# Changing a minibinder against a DUF2380 domain-containing protein

The target was a DUF2380 domain-containing protein from Burkholderiales.

Target sequence: MTIDRIETPALLTRRRCLLAAAGACVVSSRAVQAQAEVPTLAFLGFELIDDQPDPARLPALQARLAMIDRQMAQGLDERGLYRVLALAPAQAAIEHARAENQYLHRCNGCLAGVGDALGTQRVGVGWVQRVSNLILNINLGVWQVREDRLVLTKSVDIRGDNDESWRRGVAYMLRDMVERRARQPRYGI

Starting binder: MSEFQRELLRRYDKNGGYFVFDYDIRDPRAYEYKQAIFEALRSYLENGSFPSIDFDFSGYRFPD

Computed backbone of the complex, before any changes:
Amino acid sequence: MTIDRIETPALLTRRRCLLAAAGACVVSSRAVQAQAEVPTLAFLGFELIDDQPDPARLPALQARLAMIDRQMAQGLDERGLYRVLALAPAQAAIEHARAENQYLHRCNGCLAGVGDALGTQRVGVGWVQRVSNLILNINLGVWQVREDRLVLTKSVDIRGDNDESWRRGVAYMLRDMVERRARQPRYGI
Amino acid sequence: MSEFQRELLRRYDKNGGYFVFDYDIRDPRAYEYKQAIFEALRSYLENGSFPSIDFDFSGYRFPD
Repeated sequence: MTIDRIETPALLTRRRCLLAAAGACVVSSRAVQAQAEVPTLAFLGFELIDDQPDPARLPALQARLAMIDRQMAQGLDERGLYRVLALAPAQAAIEHARAENQYLHRCNGCLAGVGDALGTQRVGVGWVQRVSNLILNINLGVWQVREDRLVLTKSVDIRGDNDESWRRGVAYMLRDMVERRARQPRYGI
Repeated sequence: MSEFQRELLRRYDKNGGYFVFDYDIRDPRAYEYKQAIFEALRSYLENGSFPSIDFDFSGYRFPD
């Protein structure tokens, strides 16, 4: 007497597809980079080298320098490139340096007093070279003031002496700095 | 046109008519490279040609 039993496995292995670890990996990578040290910076603003000086244009050029001073300081901080320090505690040191030097981006050791006043090792100075109404370049130098040595020098070539061209040039510089810091974590430090 | 000049123009065109220049902070010639690069771009954009004096770029490295 043979009894055949057909057993059907009553248990379905429920494999719920699980998903979705990609977001966790991305978050981990960003969290690590976001926790990287953000260096302090004293950014002193942009100086002007005008190869074709015109007194009638100077007020507009000075207003445009002030515009990109704000854009750069805000952009460096907001993008996490540097923690940009308020300059008020160094005002006397900055005024002293400017009284003795035509250009802070070309002075010999004059930035150390600014760094000391703010308790930072890094001082940044920008400059715009106006070759003509069509051809300009926007520049940023960052010094490690203890060594009086450039740790970053970056320039962008722009065409047109107007607000839009200057804003786009600074925006492009900032975007490139973000891309470079992503590949080189010590870039500009 | 040299390999250097082609790479310079490639970067300029890729950037939509902007050239963003970085240089090695350890290089004592860093300022000279910046000046020579922007003069080369200026000459090309204004005159359709690079300067007749050939600056020695052999020590310059384009950033990645």

All structures and binding outcomes here were computed rather than measured, so they may be mistaken.

## 1. N15V+V20A+D22L+K34Q

For the N15V+V20A+D22L+K34Q variant, binding was expected to be weaker than the starting design's. The changes fell in the binder's first helix (15), its strand (20 and 22) and its second helix (34), removing two charges along the way. Neither design could be placed reliably on the target, so contacts offered no explanation. The starting design remained the current lead.

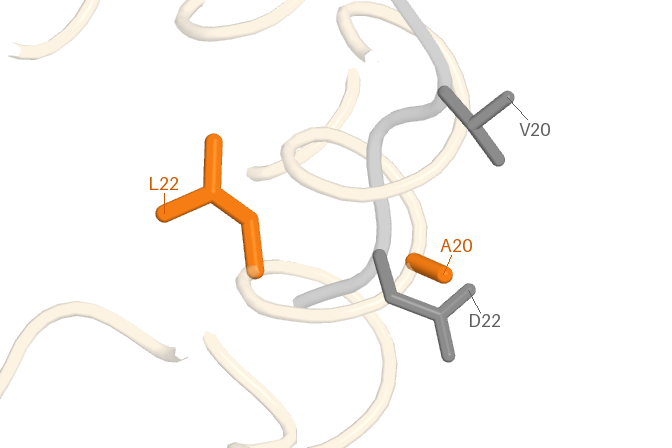
V20A and D22L, with the old binder laid onto the new pose, old side chains gray and new ones orange; target residues, blue in close-ups, were too distant to draw here. Only one of the repeated predictions is pictured each time, with dashes for its possible hydrogen bonds; the text follows the consensus of the predictions, so the two can differ.

## 2. N15Y+P63A

N15Y+P63A was likely a setback. It put a large aromatic ring in the first helix and removed a loop proline near the binder's C-terminus. There was still no dependable model of the complex to say why, and neither change was kept.

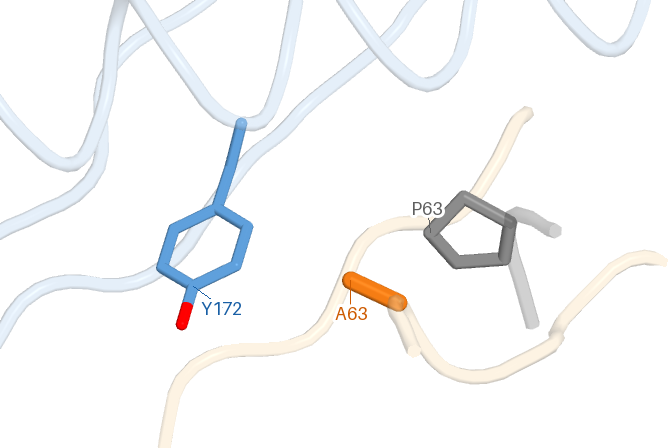
P63A and target Tyr172, with the old binder laid onto the new pose.

## 3. D22S+R42S

For D22S+R42S, the computed binding verdict was unfavorable. Small, neutral serines replaced an acid on the binder's strand and a base on its second helix. The binding mode stayed uncertain, leaving the cause open, and the starting design kept its place.

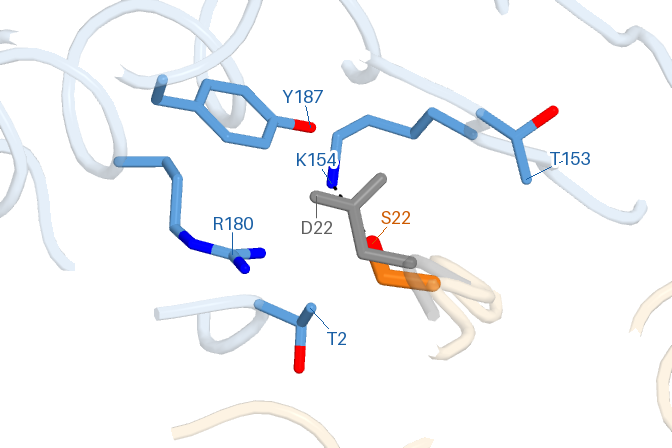
D22S with nearby target residues, including Lys154, Arg180 and Tyr187.

## 4. N15H+R42A

With N15H+R42A, the binder was predicted to grip the target better, and a well-defined complex appeared where there had been none. On the first helix, binder His15 lay against target Tyr172 and hydrogen-bonded to it. On the second, binder Ala42 sat against target Ile135.

Histidine offers a tyrosine both a flat ring and a polar partner, while alanine plausibly suited the hydrophobic isoleucine better than a long, charged arginine had. Either change could have driven the gain, and both went into the current lead.

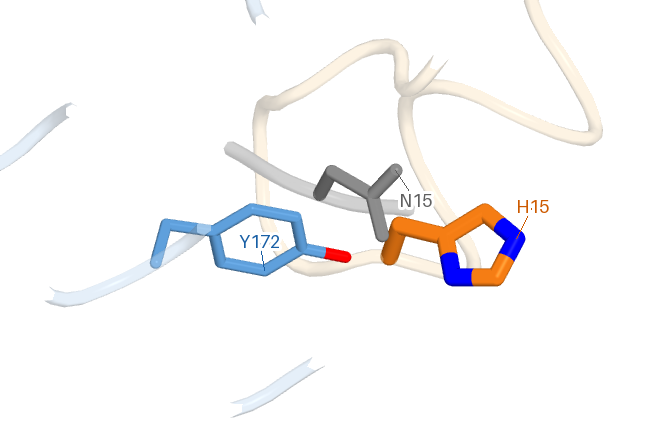
N15H beside target Tyr172.

## 5. Y18E+Y23F

Applied to the current lead, Y18E+Y23F was predicted to be highly detrimental to binding. Binder Tyr18, on the strand, had rested on target Val156 and Tyr172, while binder Tyr23, in the following loop, had only grazed target Thr153. The variant had no clear placement on the target. Losing the ring at 18 may have been costly in this background, but the changes were not separated, and the variant was dropped.

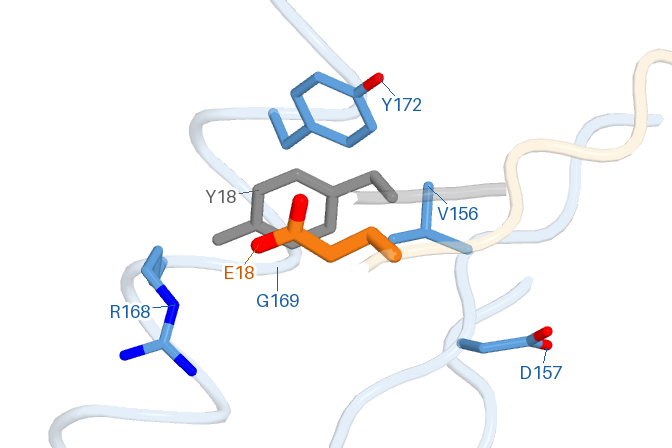
Y18E with target Val156, Asp157, Arg168, Gly169 and Tyr172.

## 6. F21K+R26M

For the F21K+R26M variant, expected binding was much weaker than the current lead's. Binder Phe21 had paired its strand backbone with that of target Ser155, whereas binder Arg26, in the loop, had no consistent partner. Lysine can make the same backbone bond, so the old contacts did not readily explain why this discarded variant lost its defined pose.

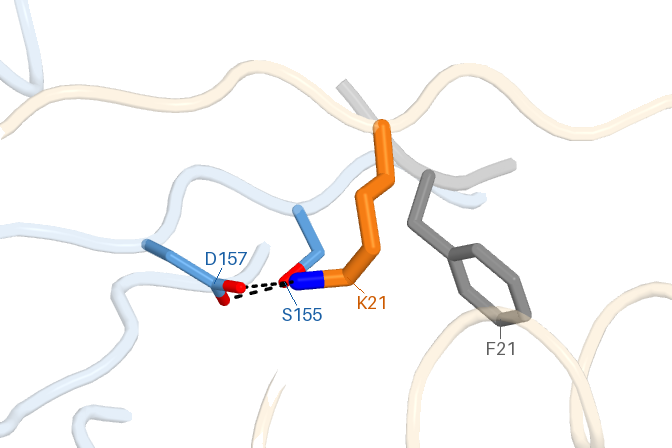
F21K with target Ser155 and Asp157.

## 7. I25Q+L45V

I25Q+L45V was likely a step backward. In the binder's loop, Ile25 had brushed target Leu150 and Thr153, and the polar Gln25 brushed only Leu150. On the second helix, shortening binder Leu45 to valine switched its partner from target Arg159 to Ile135.

Elsewhere, binder Phe38 left target Ser155 and Val156 for Gln129, Val131 and Ile135, and binder Phe19 lost a backbone hydrogen bond to target Asp157. Loosening along the target's strand may have outweighed the new packing. The current lead stood.

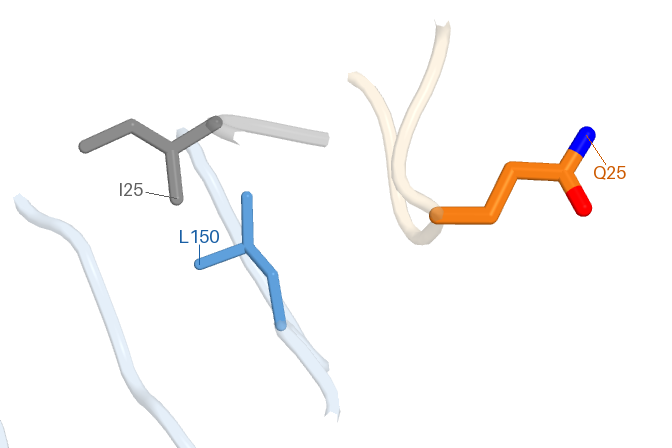
I25Q and target Leu150, with the old binder laid onto the new pose.

## 8. Y12F+Y18E+F21H+L45V

For Y12F+Y18E+F21H+L45V, the predicted binding verdict was strongly favorable. The binder shifted on the target. Its Glu18 gave up the tyrosine's contact with target Val156 but stayed against Tyr172, formed a salt bridge with Arg168 and hydrogen-bonded to the backbone of Gly169. Binder His21 kept the backbone pairing with target Ser155, packed against Ser155 and Asp157, and added hydrogen bonds to Asp157 and, through its own backbone, Lys154.

In the first helix, binder Phe12 leaned on target Arg159, where the tyrosine had only skimmed Asp157. Binder Val45 reached target Leu134 as well as Arg159. Among other rearrangements, binder Gly17 paired with the backbone of target Arg159, and binder Asp22 lost a hydrogen bond to target Tyr187.

Better polar matching probably helped, though no single change could be credited. Y18E and L45V had both appeared in losing variants, which suggested that context mattered. All four changes were carried forward.

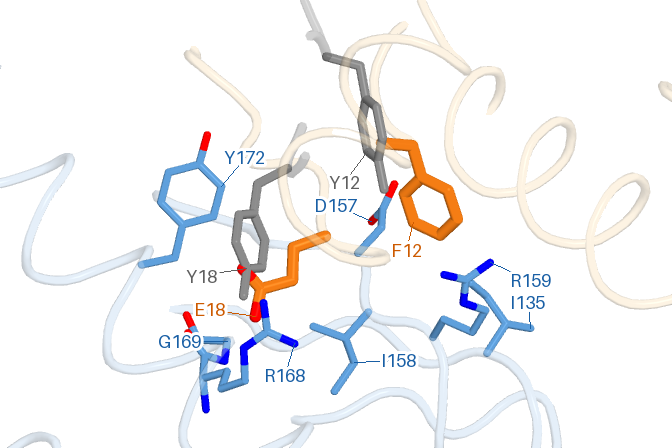
Y18E and Y12F with target residues including Asp157, Arg159, Arg168, Gly169 and Tyr172.

## 9. Y23F

With Y23F alone, the binder was modelled as holding the target more tightly. Binder Tyr23 had simply rested against target Thr153. Phe23 kept that contact, hydrogen-bonded to Thr153 through its backbone and reached target Ser155, while binder Val20 gained packing against target Lys154.

The only chemical difference was a hydroxyl. Removing it probably let the ring settle in a way that extended the backbone pairing into the loop. This variant became the current lead.

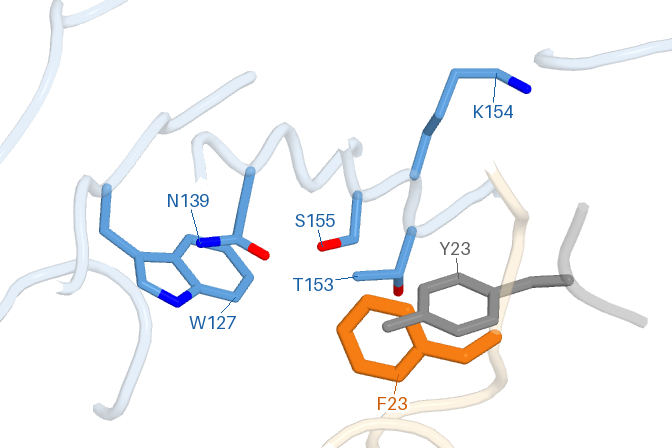
Y23F with target Trp127, Asn139, Thr153, Lys154 and Ser155.

## 10. D22F+L41A

D22F+L41A was predicted to be very harmful to binding. Binder Asp22 had formed salt bridges with target Lys154 and Arg180 and a hydrogen bond with Tyr187, despite lying near the like-charged Asp176. Binder Leu41, on the second helix, had lain against target Asp157.

The variant had no trustworthy pose and was set aside. Phenylalanine cannot replace those polar interactions and alanine offers less packing surface, so either loss could have contributed.

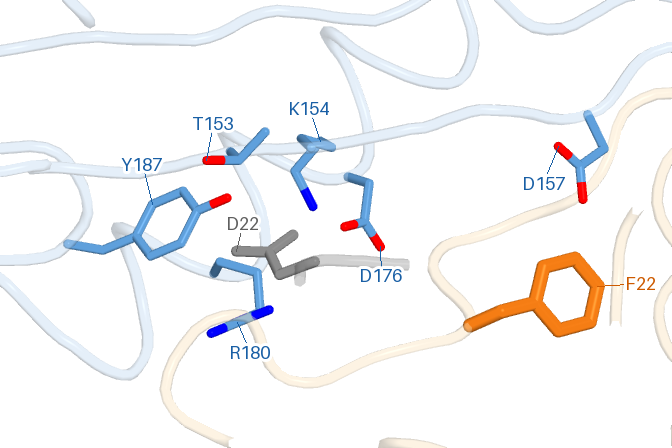
D22F laid onto the earlier design's pose, with target residues including Lys154, Asp176, Arg180 and Tyr187.

## 11. H15L+F19I+V20P+F38L

For the H15L+F19I+V20P+F38L variant, binding was expected to fall far below the current lead's. Binder His15 had hydrogen-bonded to target Tyr172, and binder Phe19 had paired with the backbone of target Asp157. Binder Val20 had nestled among target Lys154, Val156, Tyr172 and Asp176, while binder Phe38 covered a patch including target Val131, Ile135 and Asn137.

No defined complex remained, and nothing was kept. Proline was a natural suspect because it disrupts strands, but the other changes could not be cleared.

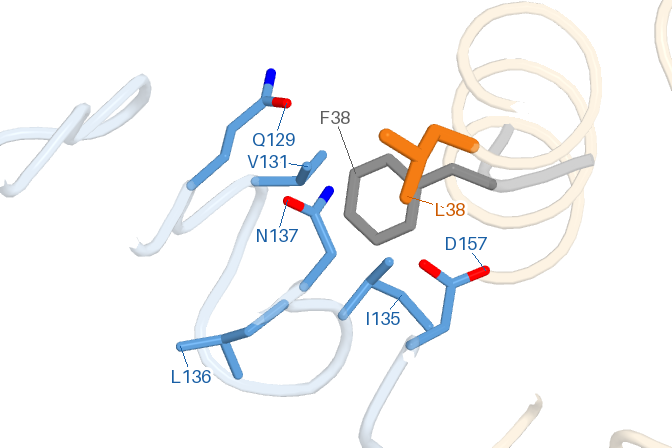
F38L with target residues including Val131, Ile135, Asn137 and Asp157.

## 12. F19V+F23Y

F19V+F23Y was likely a major setback. Binder Val19 preserved the backbone pairing with target Asp157, and binder Phe12 picked up target Ile135. However, the restored binder Tyr23 lost its backbone hydrogen bonds to target Thr153 and its contact with Ser155, keeping only the packing on Thr153.

That mirrored variant 9 and again pointed to the hydroxyl, although removing the ring at 19 may have added to the damage. The current lead was unchanged.

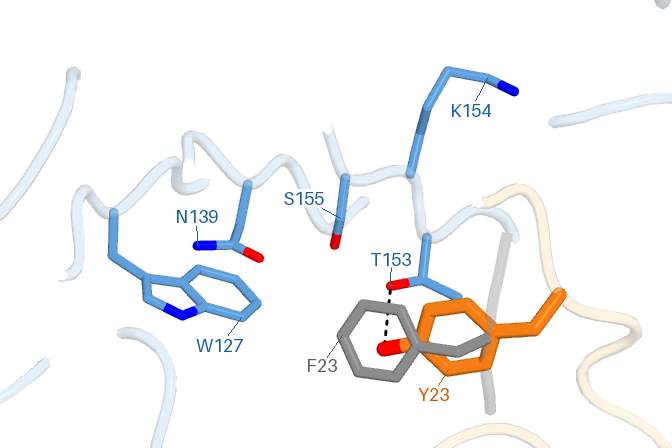
F23Y with target Trp127, Asn139, Thr153, Lys154 and Ser155.

## 13. H21F+F23W

For H21F+F23W, the computed verdict was strongly unfavorable. Binder His21 and Phe23 had supplied packing and backbone pairing with target Ser155 and Thr153, and the variant could not be positioned with confidence. Tryptophan may have been too bulky at 23, or the polar ring at 21 may have been missed. Neither change was retained.

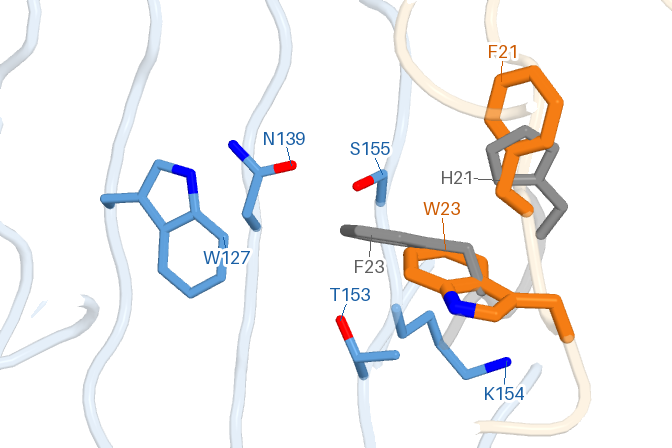
F23W and H21F with target residues including Trp127, Thr153 and Ser155.

## 14. G16D+F38S

With G16D+F38S, the binder was predicted to grip the target better. In the loop before the strand, binder Gly16 had made a backbone hydrogen bond to target Arg168, and Asp16 formed a salt bridge with it instead. On the second helix, binder Ser38 traded the phenylalanine's broad packing for hydrogen bonds to target Asn137 and Asp157.

Nearby, binder Lys34 and Gln35 gained hydrogen bonds to target Asn137 and Gln129, respectively, and binder Phe12 met target Ile135. The smaller serine may have let the helix engage this polar surface, while the new acid complemented the arginine. Their shares were not isolated, and both entered the current lead.

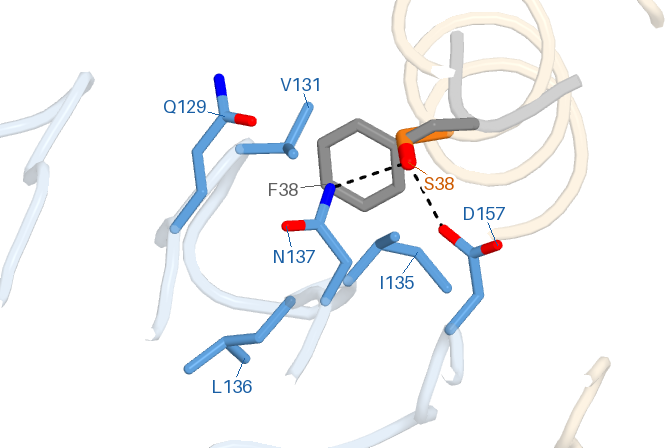
F38S with target residues including Gln129, Ile135, Asn137 and Asp157.

## 15. F23L+L41S

Applied to this binder, F23L+L41S was predicted to be severely detrimental. Binder Phe23 had sat against target Trp127, Thr153 and Ser155, and binder Leu41 against target Ile135 and Asp157. Giving up a flat ring at one site and a hydrophobic side chain at the other plausibly weakened the packing. The variant lacked a reliable pose and was dropped.

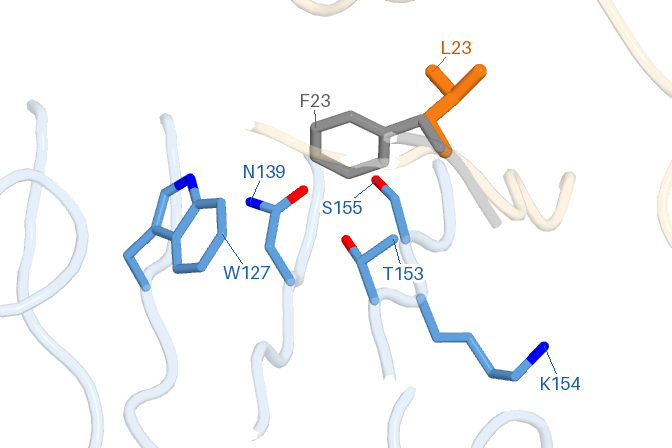
F23L with target Trp127, Asn139, Thr153, Lys154 and Ser155.

## 16. F23L+S38E

For the F23L+S38E variant, predicted binding was far weaker than the current lead's, with no settled binding mode. Besides losing the ring at 23, it replaced binder Ser38, a hydrogen-bond partner of target Asn137 and Asp157, with a longer acid that the aspartate could repel. Because F23L was shared with the previous variant, the cost of S38E itself stayed uncertain. Neither was kept.

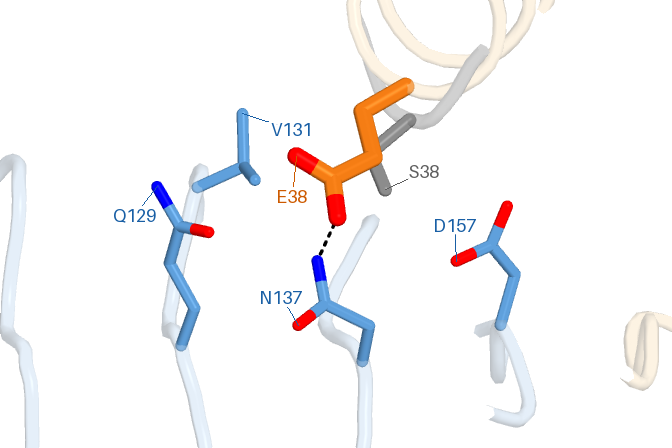
S38E with target Gln129, Val131, Asn137 and Asp157.

## 17. H15F+Y31H+K34E+A42E

H15F+Y31H+K34E+A42E was likely a large setback. Binder His15 and Lys34 had hydrogen-bonded to target Tyr172 and Asn137, respectively. Binder Tyr31 had made only glancing contact with target Arg106, and binder Ala42 had sat on target Ile135.

The variant's placement became uncertain, and it was not adopted. Possible causes included the loss of a polar ring at 15, the charge reversal at 34 and an acid facing a hydrophobic residue at 42.

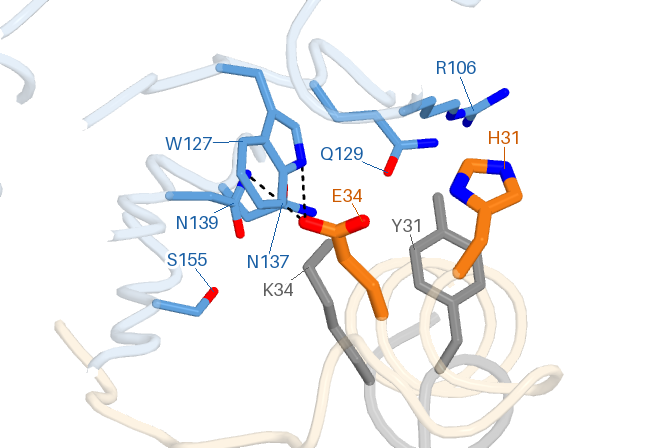
K34E and Y31H with target residues including Arg106, Trp127, Gln129 and Asn137.

## The resulting design

The best design overall was variant 14, predicted to bind far better than the start. It carried Y12F+N15H+G16D+Y18E+F21H+Y23F+F38S+R42A+L45V.

Final binder: MSEFQRELLRRFDKHDGEFVHDFDIRDPRAYEYKQAISEALASYVENGSFPSIDFDFSGYRFPD

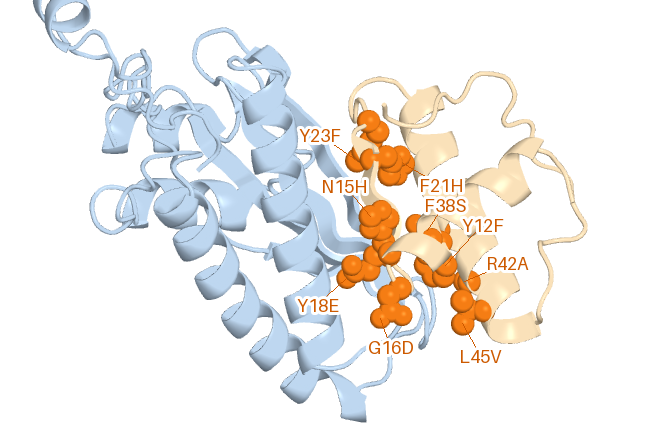
The whole final complex, with the target pale blue, the binder pale orange and side chains that differ from the start as orange spheres.

## What this target wants from a binder

The predictions favored backbone pairing along the target strand from Thr153 to Arg159, supplied by binder Gly17, Phe19, His21 and Phe23, with Val20 packing alongside. The clearest side-chain preference was phenylalanine at 23, near target Trp127. It beat tyrosine directly, and variants with leucine or tryptophan fared much worse, though each carried another change.

Around that strand, the models favored acids facing the target's bases: binder Asp16 and Glu18 at target Arg168, and binder Asp22 at target Lys154 and Arg180. Binder His15 gave target Tyr172 a ring that could also hydrogen-bond. On the second helix, they favored polar residues at 34, 35 and 38 toward target Gln129, Asn137 and Asp157. Nonpolar residues at 41, 42 and 45, joined by binder Phe12, covered the patch around target Leu134 and Ile135.

The predictions argued against proline in the strand, lysine at 21, losing the acid at 22, shrinking binder Leu41 and placing acids at 34, 38 or 42. Those warnings all came from combined changes, so each was less certain than the preference for phenylalanine over tyrosine at 23.